The target is a B12-binding domain-containing protein from Candidatus Hakubella thermalkaliphila: MKVLLIYFDFPGDPKSLLEGWGFYSEGLASISAVLKQNKHNVSLLHLIKDISKEEFLLKIEKEKPDLIGFSFATTTFYRLSNYVKWIKMKFNIPIICGGYHPTLAPEEVLNIKEVDMVCIGEGEYPMLELCNKIEKKENYEYIDSLYVKTKDGIIKNKIRPLIENFTSTLRK

The starting binder is a nanobody, numbered sequentially along its chain: QVQLQESGGGLVQAGGSLRLSCAASGSISIYDNMTWYRQAPGKQREWVATMLYYGSTSYASSVEGRFTLSRDNAKNTVYLQMNSLKPEDTAVYYCNLKSLRRSYWGQGTQVTVSS

A model of the two together, with the target as the first chain:
Amino acid sequence: MKVLLIYFDFPGDPKSLLEGWGFYSEGLASISAVLKQNKHNVSLLHLIKDISKEEFLLKIEKEKPDLIGFSFATTTFYRLSNYVKWIKMKFNIPIICGGYHPTLAPEEVLNIKEVDMVCIGEGEYPMLELCNKIEKKENYEYIDSLYVKTKDGIIKNKIRPLIENFTSTLRK
Amino acid sequence: QVQLQESGGGLVQAGGSLRLSCAASGSISIYDNMTWYRQAPGKQREWVATMLYYGSTSYASSVEGRFTLSRDNAKNTVYLQMNSLKPEDTAVYYCNLKSLRRSYWGQGTQVTVSS
């Protein structure tokens, strides 16, 4: 299936200027690698400034993603609401938020009406499981590390342990 | 497949109220979103309101505070309560059901608000 990962990297934000320098996150690159290895198509949209509604929706329409993931820090969180509203006005595409701010303040992110779910902590395996379940048309409400909105409320799944041992294993 | 049946349109005086219904039948998913659009003569179709499958609603600024979405899951029906209607609300209102893979449209229902 097609996944679009959107990363906010806005250097004009005074407090986030140094955080806005440089590469997309190693976390997003790792997520992308895991998904691609498991036969999912992944595209990245790196936003370094706001774009118009029309330009943004044209990019979404051209990509035709089955899942959209947003990654952002606390300093860029306030920009999210317009983009997710624009998506839901025109498309029914699941929206998941991850990264620093969604991990620290998942309830604040879920208060945005158009956000379907939040990933807490590291996203590689929760995102892979999510993609597989969406592709197979299976229930995806019960995936570790995801807080998921449902018609009956928010399901707050168990949070996966840190990947300390994973890093050790890879170096061996 | 999904079929959409719209009802509740009509003629009403300014300041009045109407309730539109969109009943869905066929292969309906628990992840389907329902959206209302409208199109006035000579204008492009515009977004009015969206009901997300988990119950959250959002509205165009021109109708916020006056229009309210609700639903009856047992009947697979979404309602648009339109209060404090204005002549500029005159349009054909379209129900649109968005599944994860497909989008379905109703035939439209006319709403006419006289001054």

All structures and outcomes here are model-based predictions, and none has been tested experimentally.

Which direction does affinity for the target move with S56W and L100K? Sharply downward, the prediction says, so the starting design remains the reference, the best so far. In that design, Ser56 in CDR2 rests against target Lys113, and Leu100 in CDR3 against target Pro94. The variant cannot be placed reliably on the target. Added bulk at 56 or a charge replacing the nonpolar leucine could be responsible.

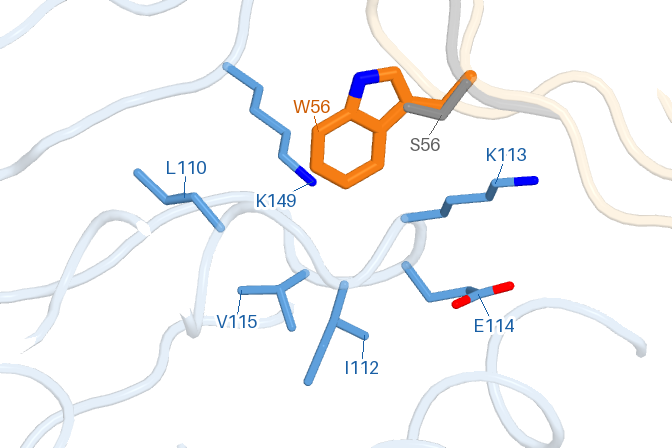
S56W near target Lys113 and Glu114, overlaid on the reference pose, with the old side chain gray, the new one orange and target residues blue. Dashes in these pictures mark polar contacts in a single prediction; the text follows the consensus of the predictions, so the two can differ.

Is binding better after Y31I and L100I, or not? Not. It is predicted to be far worse. Tyr31 in CDR1 lies against target Tyr140 and hydrogen-bonds through its backbone to target Asn92. The substitutions remove its ring and move the branch point of the side chain beside target Pro94. With no dependable pose, their effects cannot be separated.

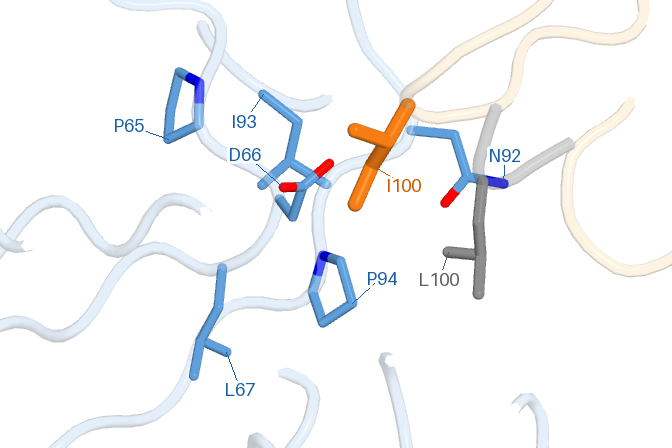
L100I overlaid on the reference pose, near target Asp66, Ile93 and Pro94.

What happens to affinity when N33W is introduced into the binder? Predicted affinity falls steeply. Asn33 in CDR1 both touches and hydrogen-bonds to target Asn92, whereas the tryptophan variant finds no convincing pose. A large ring probably does not fit where a small amide makes a close polar contact.

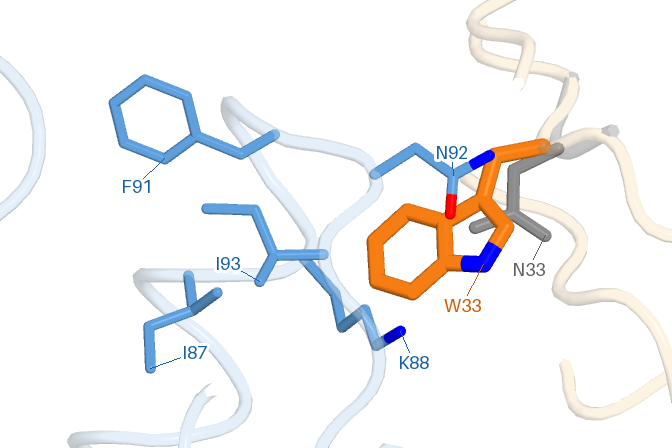
N33W overlaid on the reference pose, near target Lys88, Phe91 and Asn92.

True or false: with Y54W, the binder no longer binds as well as the reference. True, it is predicted to bind less well. Tyr54 in CDR2 hydrogen-bonds to the backbone of target Lys113 and Val115 while lying against Asp116, Lys149 and Thr150. Tryptophan touches more of this patch but loses the bond to Val115. The phenol may simply suit these backbone groups better than an indole does.

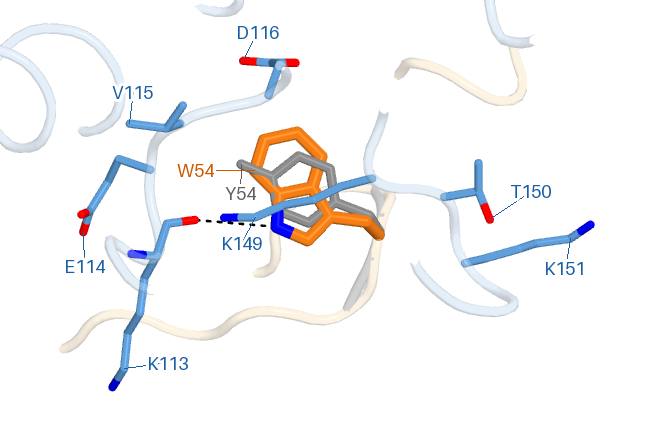
Y54W among target Lys113, Val115, Asp116, Lys149 and Thr150.

If I30R and T57F were made, would you call the result a stronger or weaker binder? Stronger, by prediction, and this variant becomes the reference. Ile30 in CDR1 only grazes target Glu141, while arginine forms a salt bridge with it. In CDR2, Phe57 keeps threonine's backbone hydrogen bond to target Lys113.

Elsewhere in the binder, Tyr31 gains a hydrogen bond to target Glu141 and the Tyr59 backbone gains one to target Lys85, though Tyr53 loses its bond to the backbone of target Lys149. The new charge pair is a plausible contributor, but neither substitution is tested alone.

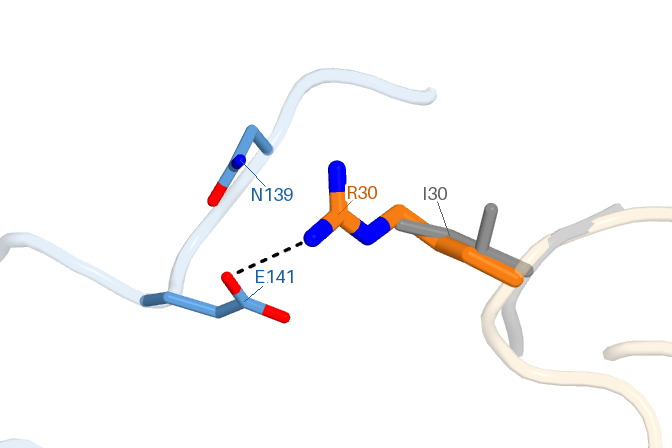
I30R beside target Asn139 and Glu141.

Which way does affinity move with L52I and S56D? Far downward, according to the model. Leu52 in CDR2 sits against target Lys88 and Glu114, and Ser56 against Lys113. The variant reshapes the first side chain and puts a negative charge on the second, and no trustworthy pose emerges to show which matters.

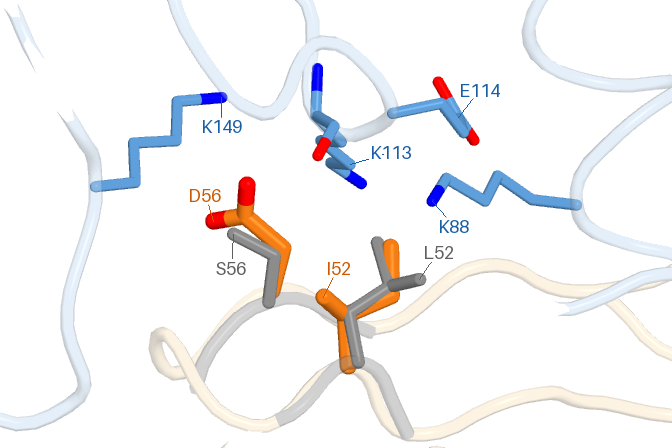
L52I and S56D overlaid on the reference pose, near target Lys88, Lys113 and Glu114.

Is binding better after S56D alone, or not? No, it is computed to be much worse, again without a reliable pose. This substitution is thus enough to account for the previous result, leaving L52I unjudged. Aspartate might seem a natural partner for target Lys113, and the contacts do not explain the loss. The cost of burying a charge is one possibility.

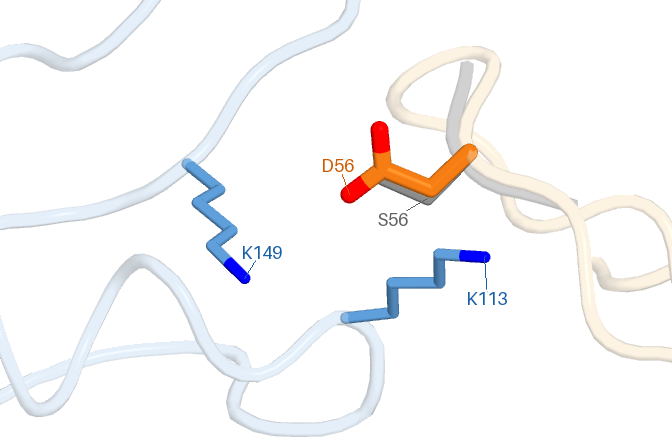
S56D overlaid on the reference pose, near target Lys113 and Lys149.

What happens to affinity when L52H and Y54W are introduced? Expected affinity drops a long way, and the model cannot settle on a pose. Tryptophan at 54 is already unfavorable alone, though on an earlier reference. The larger loss here suggests that polar histidine also substitutes poorly for leucine against target Lys88 and Glu114.

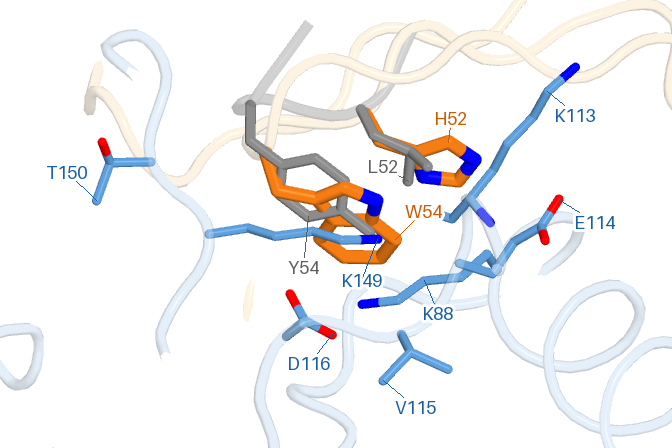
L52H and Y54W overlaid on the reference pose, near target Lys88, Glu114, Asp116 and Lys149.

True or false: with K98N, the binder falls short of the reference. True, its predicted binding is far weaker. Lys98 in CDR3 stretches along target Lys90, Phe91 and Asn92. Asparagine keeps the backbone hydrogen bond to Asn92 and still touches that residue, but no longer reaches the others. Lysine's long side chain appears to supply packing that a short amide cannot.

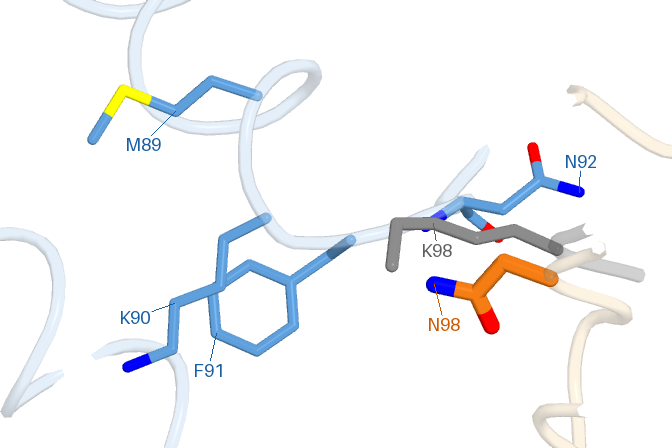
K98N beside target Lys90, Phe91 and Asn92.

Would you call the binder stronger or weaker with N33D and S58Y? Much weaker, as modelled. Asp33 loses asparagine's hydrogen bond to target Asn92 and hardly meets it, perhaps because a carboxylate cannot donate that bond. In CDR2, Tyr58 trades serine's hydrogen bond to target Glu114 for packing on Lys85, Lys88 and Glu114 and bonds to the backbone of Lys88 and Met89.

Meanwhile, binder Trp47 and Tyr59 lose hold of target Lys85. Either substitution could be at fault, and tyrosine's extra contacts do not rescue the pair.

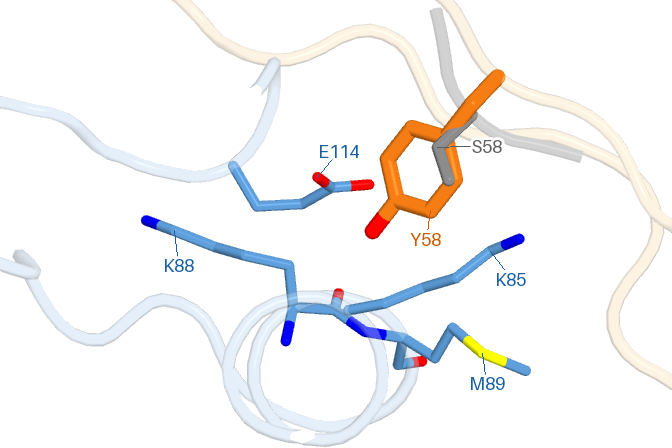
S58Y among target Lys85, Lys88, Met89 and Glu114.

In which direction does L52F move affinity? Upward, in the prediction, and the variant is the new reference. Phenylalanine keeps leucine's contacts with target Lys88 and Glu114 and also reaches Lys113. These charged residues have nonpolar stems, which a broad hydrophobic ring probably covers well. CDR3 adjusts too: binder Leu100 moves from target Pro94 to Asp66 and Ile93, and binder Lys98 stops packing against target Asn92.

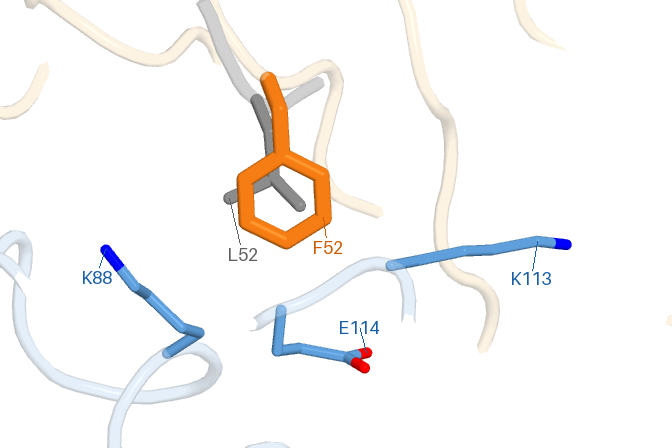
L52F among target Lys88, Lys113 and Glu114.

Is binding better after S56G and F57T, or not? Better, yes, as computed, and this variant takes over as the reference. Ser56 and Phe57 by now only brush target Lys113. Gly56 makes no lasting contact, and the restored Thr57 stays marginal.

The gains lie nearby, where binder Tyr53 recovers its hydrogen bond to the backbone of target Lys149 and binder Tyr54 also bonds to Lys149, while leaving target Asp116. Glycine may let CDR2 settle differently, although removing phenylalanine could matter as well.

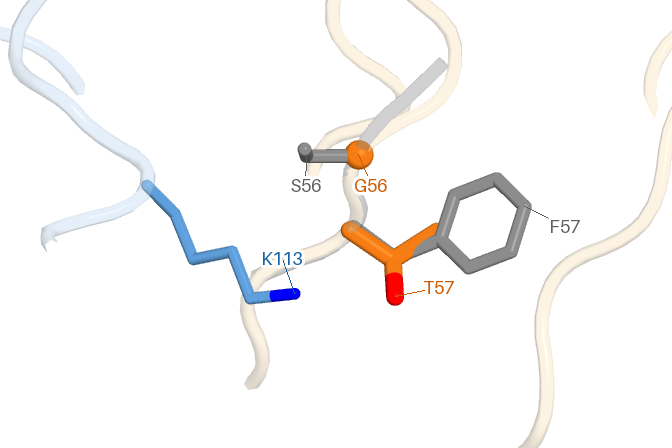
S56G and F57T beside target Lys113.

What happens to affinity when Y31M and S99T enter the binder? It is predicted to fall heavily. Met31 keeps the backbone bond to target Asn92 and the contact with Tyr140, but loses tyrosine's packing and hydrogen bond with Glu141. Thr99 in CDR3, like serine, scarcely touches target Asn92. Binder Lys98 also loses a hydrogen bond it makes in the reference to the backbone of target Lys90. The missing tyrosine is a likely cause, though not an isolated one.

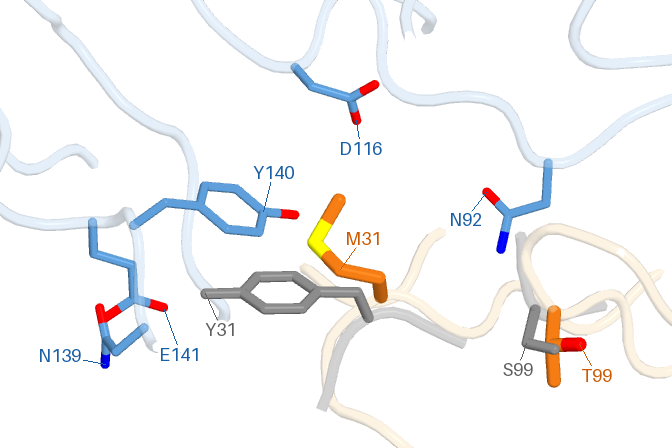
Y31M and S99T with target Asn92, Tyr140 and Glu141.

True or false: with Y31L and F52H, the binder no longer matches the reference. True, it is expected to bind far less well. Leu31, like methionine, holds target Asn92 and Tyr140 but gives up Glu141. His52 keeps only target Glu114, losing Lys88 and Lys113, and binder Lys98 again loses its bond to target Lys90. The results fit a preference for a hydroxyl-bearing ring at 31 and a hydrophobic one at 52, but the shares of this loss are unknown.

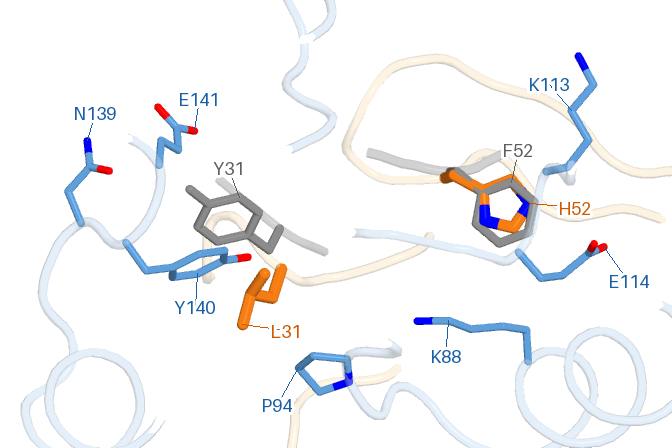
Y31L and F52H with target Lys88, Lys113, Glu114, Tyr140 and Glu141.

If K98W and L100R were made, would the binder be stronger or weaker? Weaker by a wide margin, the model suggests. Trp98 covers target Lys90, Phe91 and Asn92 but lacks lysine's hydrogen bond to the Lys90 backbone. Arg100 abandons leucine's contacts with target Asp66 and Ile93 and merely skims Asn92, Ile134 and Tyr140. No salt bridge with Asp66 forms, so the new charge seems to offer little in return.

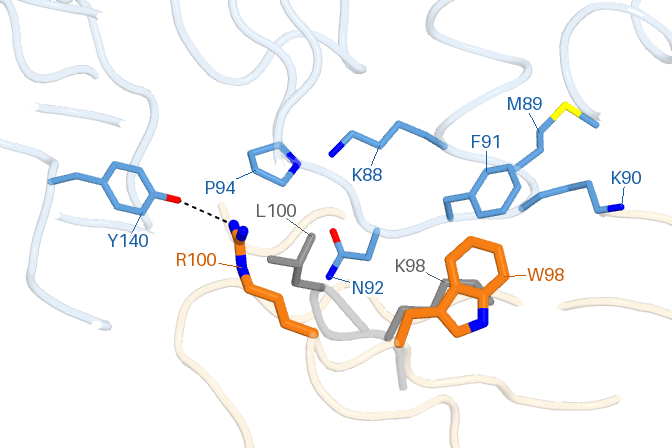
K98W and L100R with target Lys90, Phe91, Asn92 and Tyr140.

Where does affinity move with R30I and L100F? Downward, by prediction. Returning to Ile30 removes the salt bridge with target Glu141. Phe100 keeps target Asp66 but exchanges Ile93 for Pro94, and binder Asn33 stops packing against target Asn92. This is consistent with Arg30 being useful, although the phenylalanine may contribute to the decline.

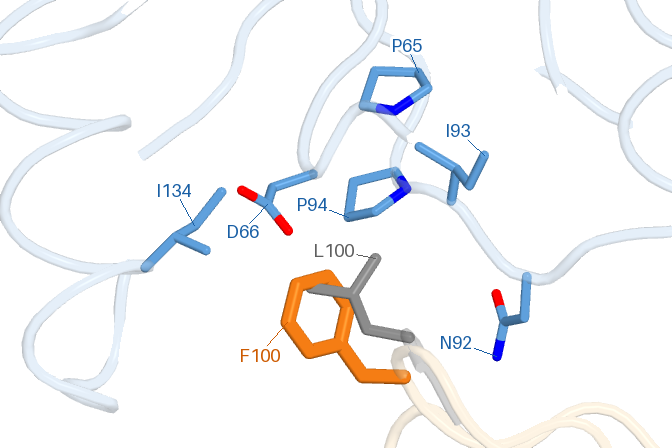
L100F near target Asp66, Ile93 and Pro94.

Is binding better after S99I and L100F, or not? Not. The modelled binding is worse. Ile99 loses even serine's faint contact with target Asn92. Phe100 leaves target Asp66 and Ile93 for Pro94 and forms a backbone-to-backbone hydrogen bond with Asn92, while binder Lys98 loses its bond to target Lys90. Both Phe100 variants lose Ile93, hinting that leucine fits better, but each carries another substitution.

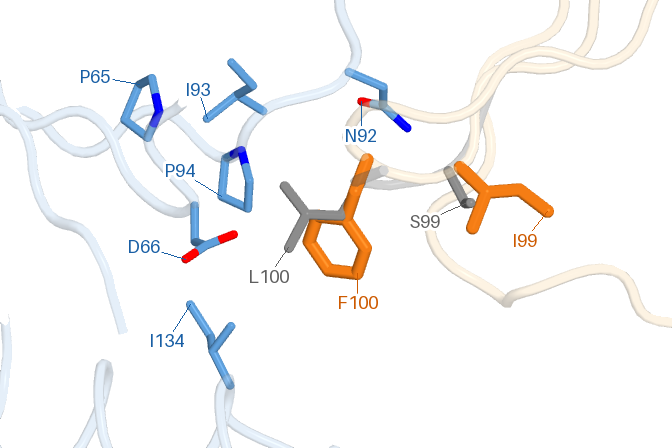
S99I and L100F near target Asp66, Asn92, Ile93 and Pro94.

The best design overall carries I30R, L52F and S56G, with position 57 back at its original threonine. It has a confidently modelled interface and is predicted to bind far better than the starting nanobody.

Its sequence is: QVQLQESGGGLVQAGGSLRLSCAASGSISRYDNMTWYRQAPGKQREWVATMFYYGGTSYASSVEGRFTLSRDNAKNTVYLQMNSLKPEDTAVYYCNLKSLRRSYWGQGTQVTVSS

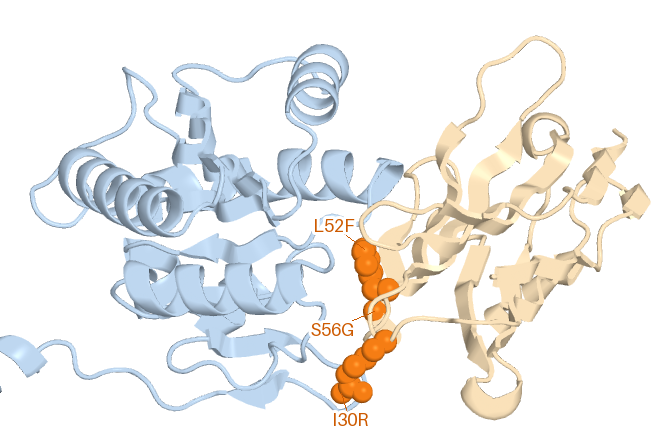
The whole final complex, with the target pale blue, the binder pale orange and side chains that differ from the start as orange spheres.

What does this target want from a binder? In CDR1, the predictions favor a positive Arg30 and a hydrogen-bonding Tyr31 at target Glu141, with a small amide, Asn33, at target Asn92. In CDR2, they favor hydrophobic Phe52 across target Lys88, Lys113 and Glu114, tyrosines at 53 and 54 around target Lys149, a minimal residue at 56, and Ser58 bonded to target Glu114.

In CDR3, the preference is for a long Lys98 that reaches the backbone of target Lys90, and a nonpolar Leu100 against target Asp66 and Ile93. Binder Arg101 forms a salt bridge with target Asp66, and framework Tyr37 and Trp47 hold target Met89, though these positions are never varied.

The clearest things to avoid, each predicted to weaken binding on its own, are tryptophan at 33 or 54, aspartate at 56 and asparagine at 98. Evidence from paired substitutions also argues, less firmly, against losing the ring at 31, histidine at 52, and positive charge or a ring at 100. Extra contacts alone are a poor guide here, especially when they displace an existing hydrogen bond.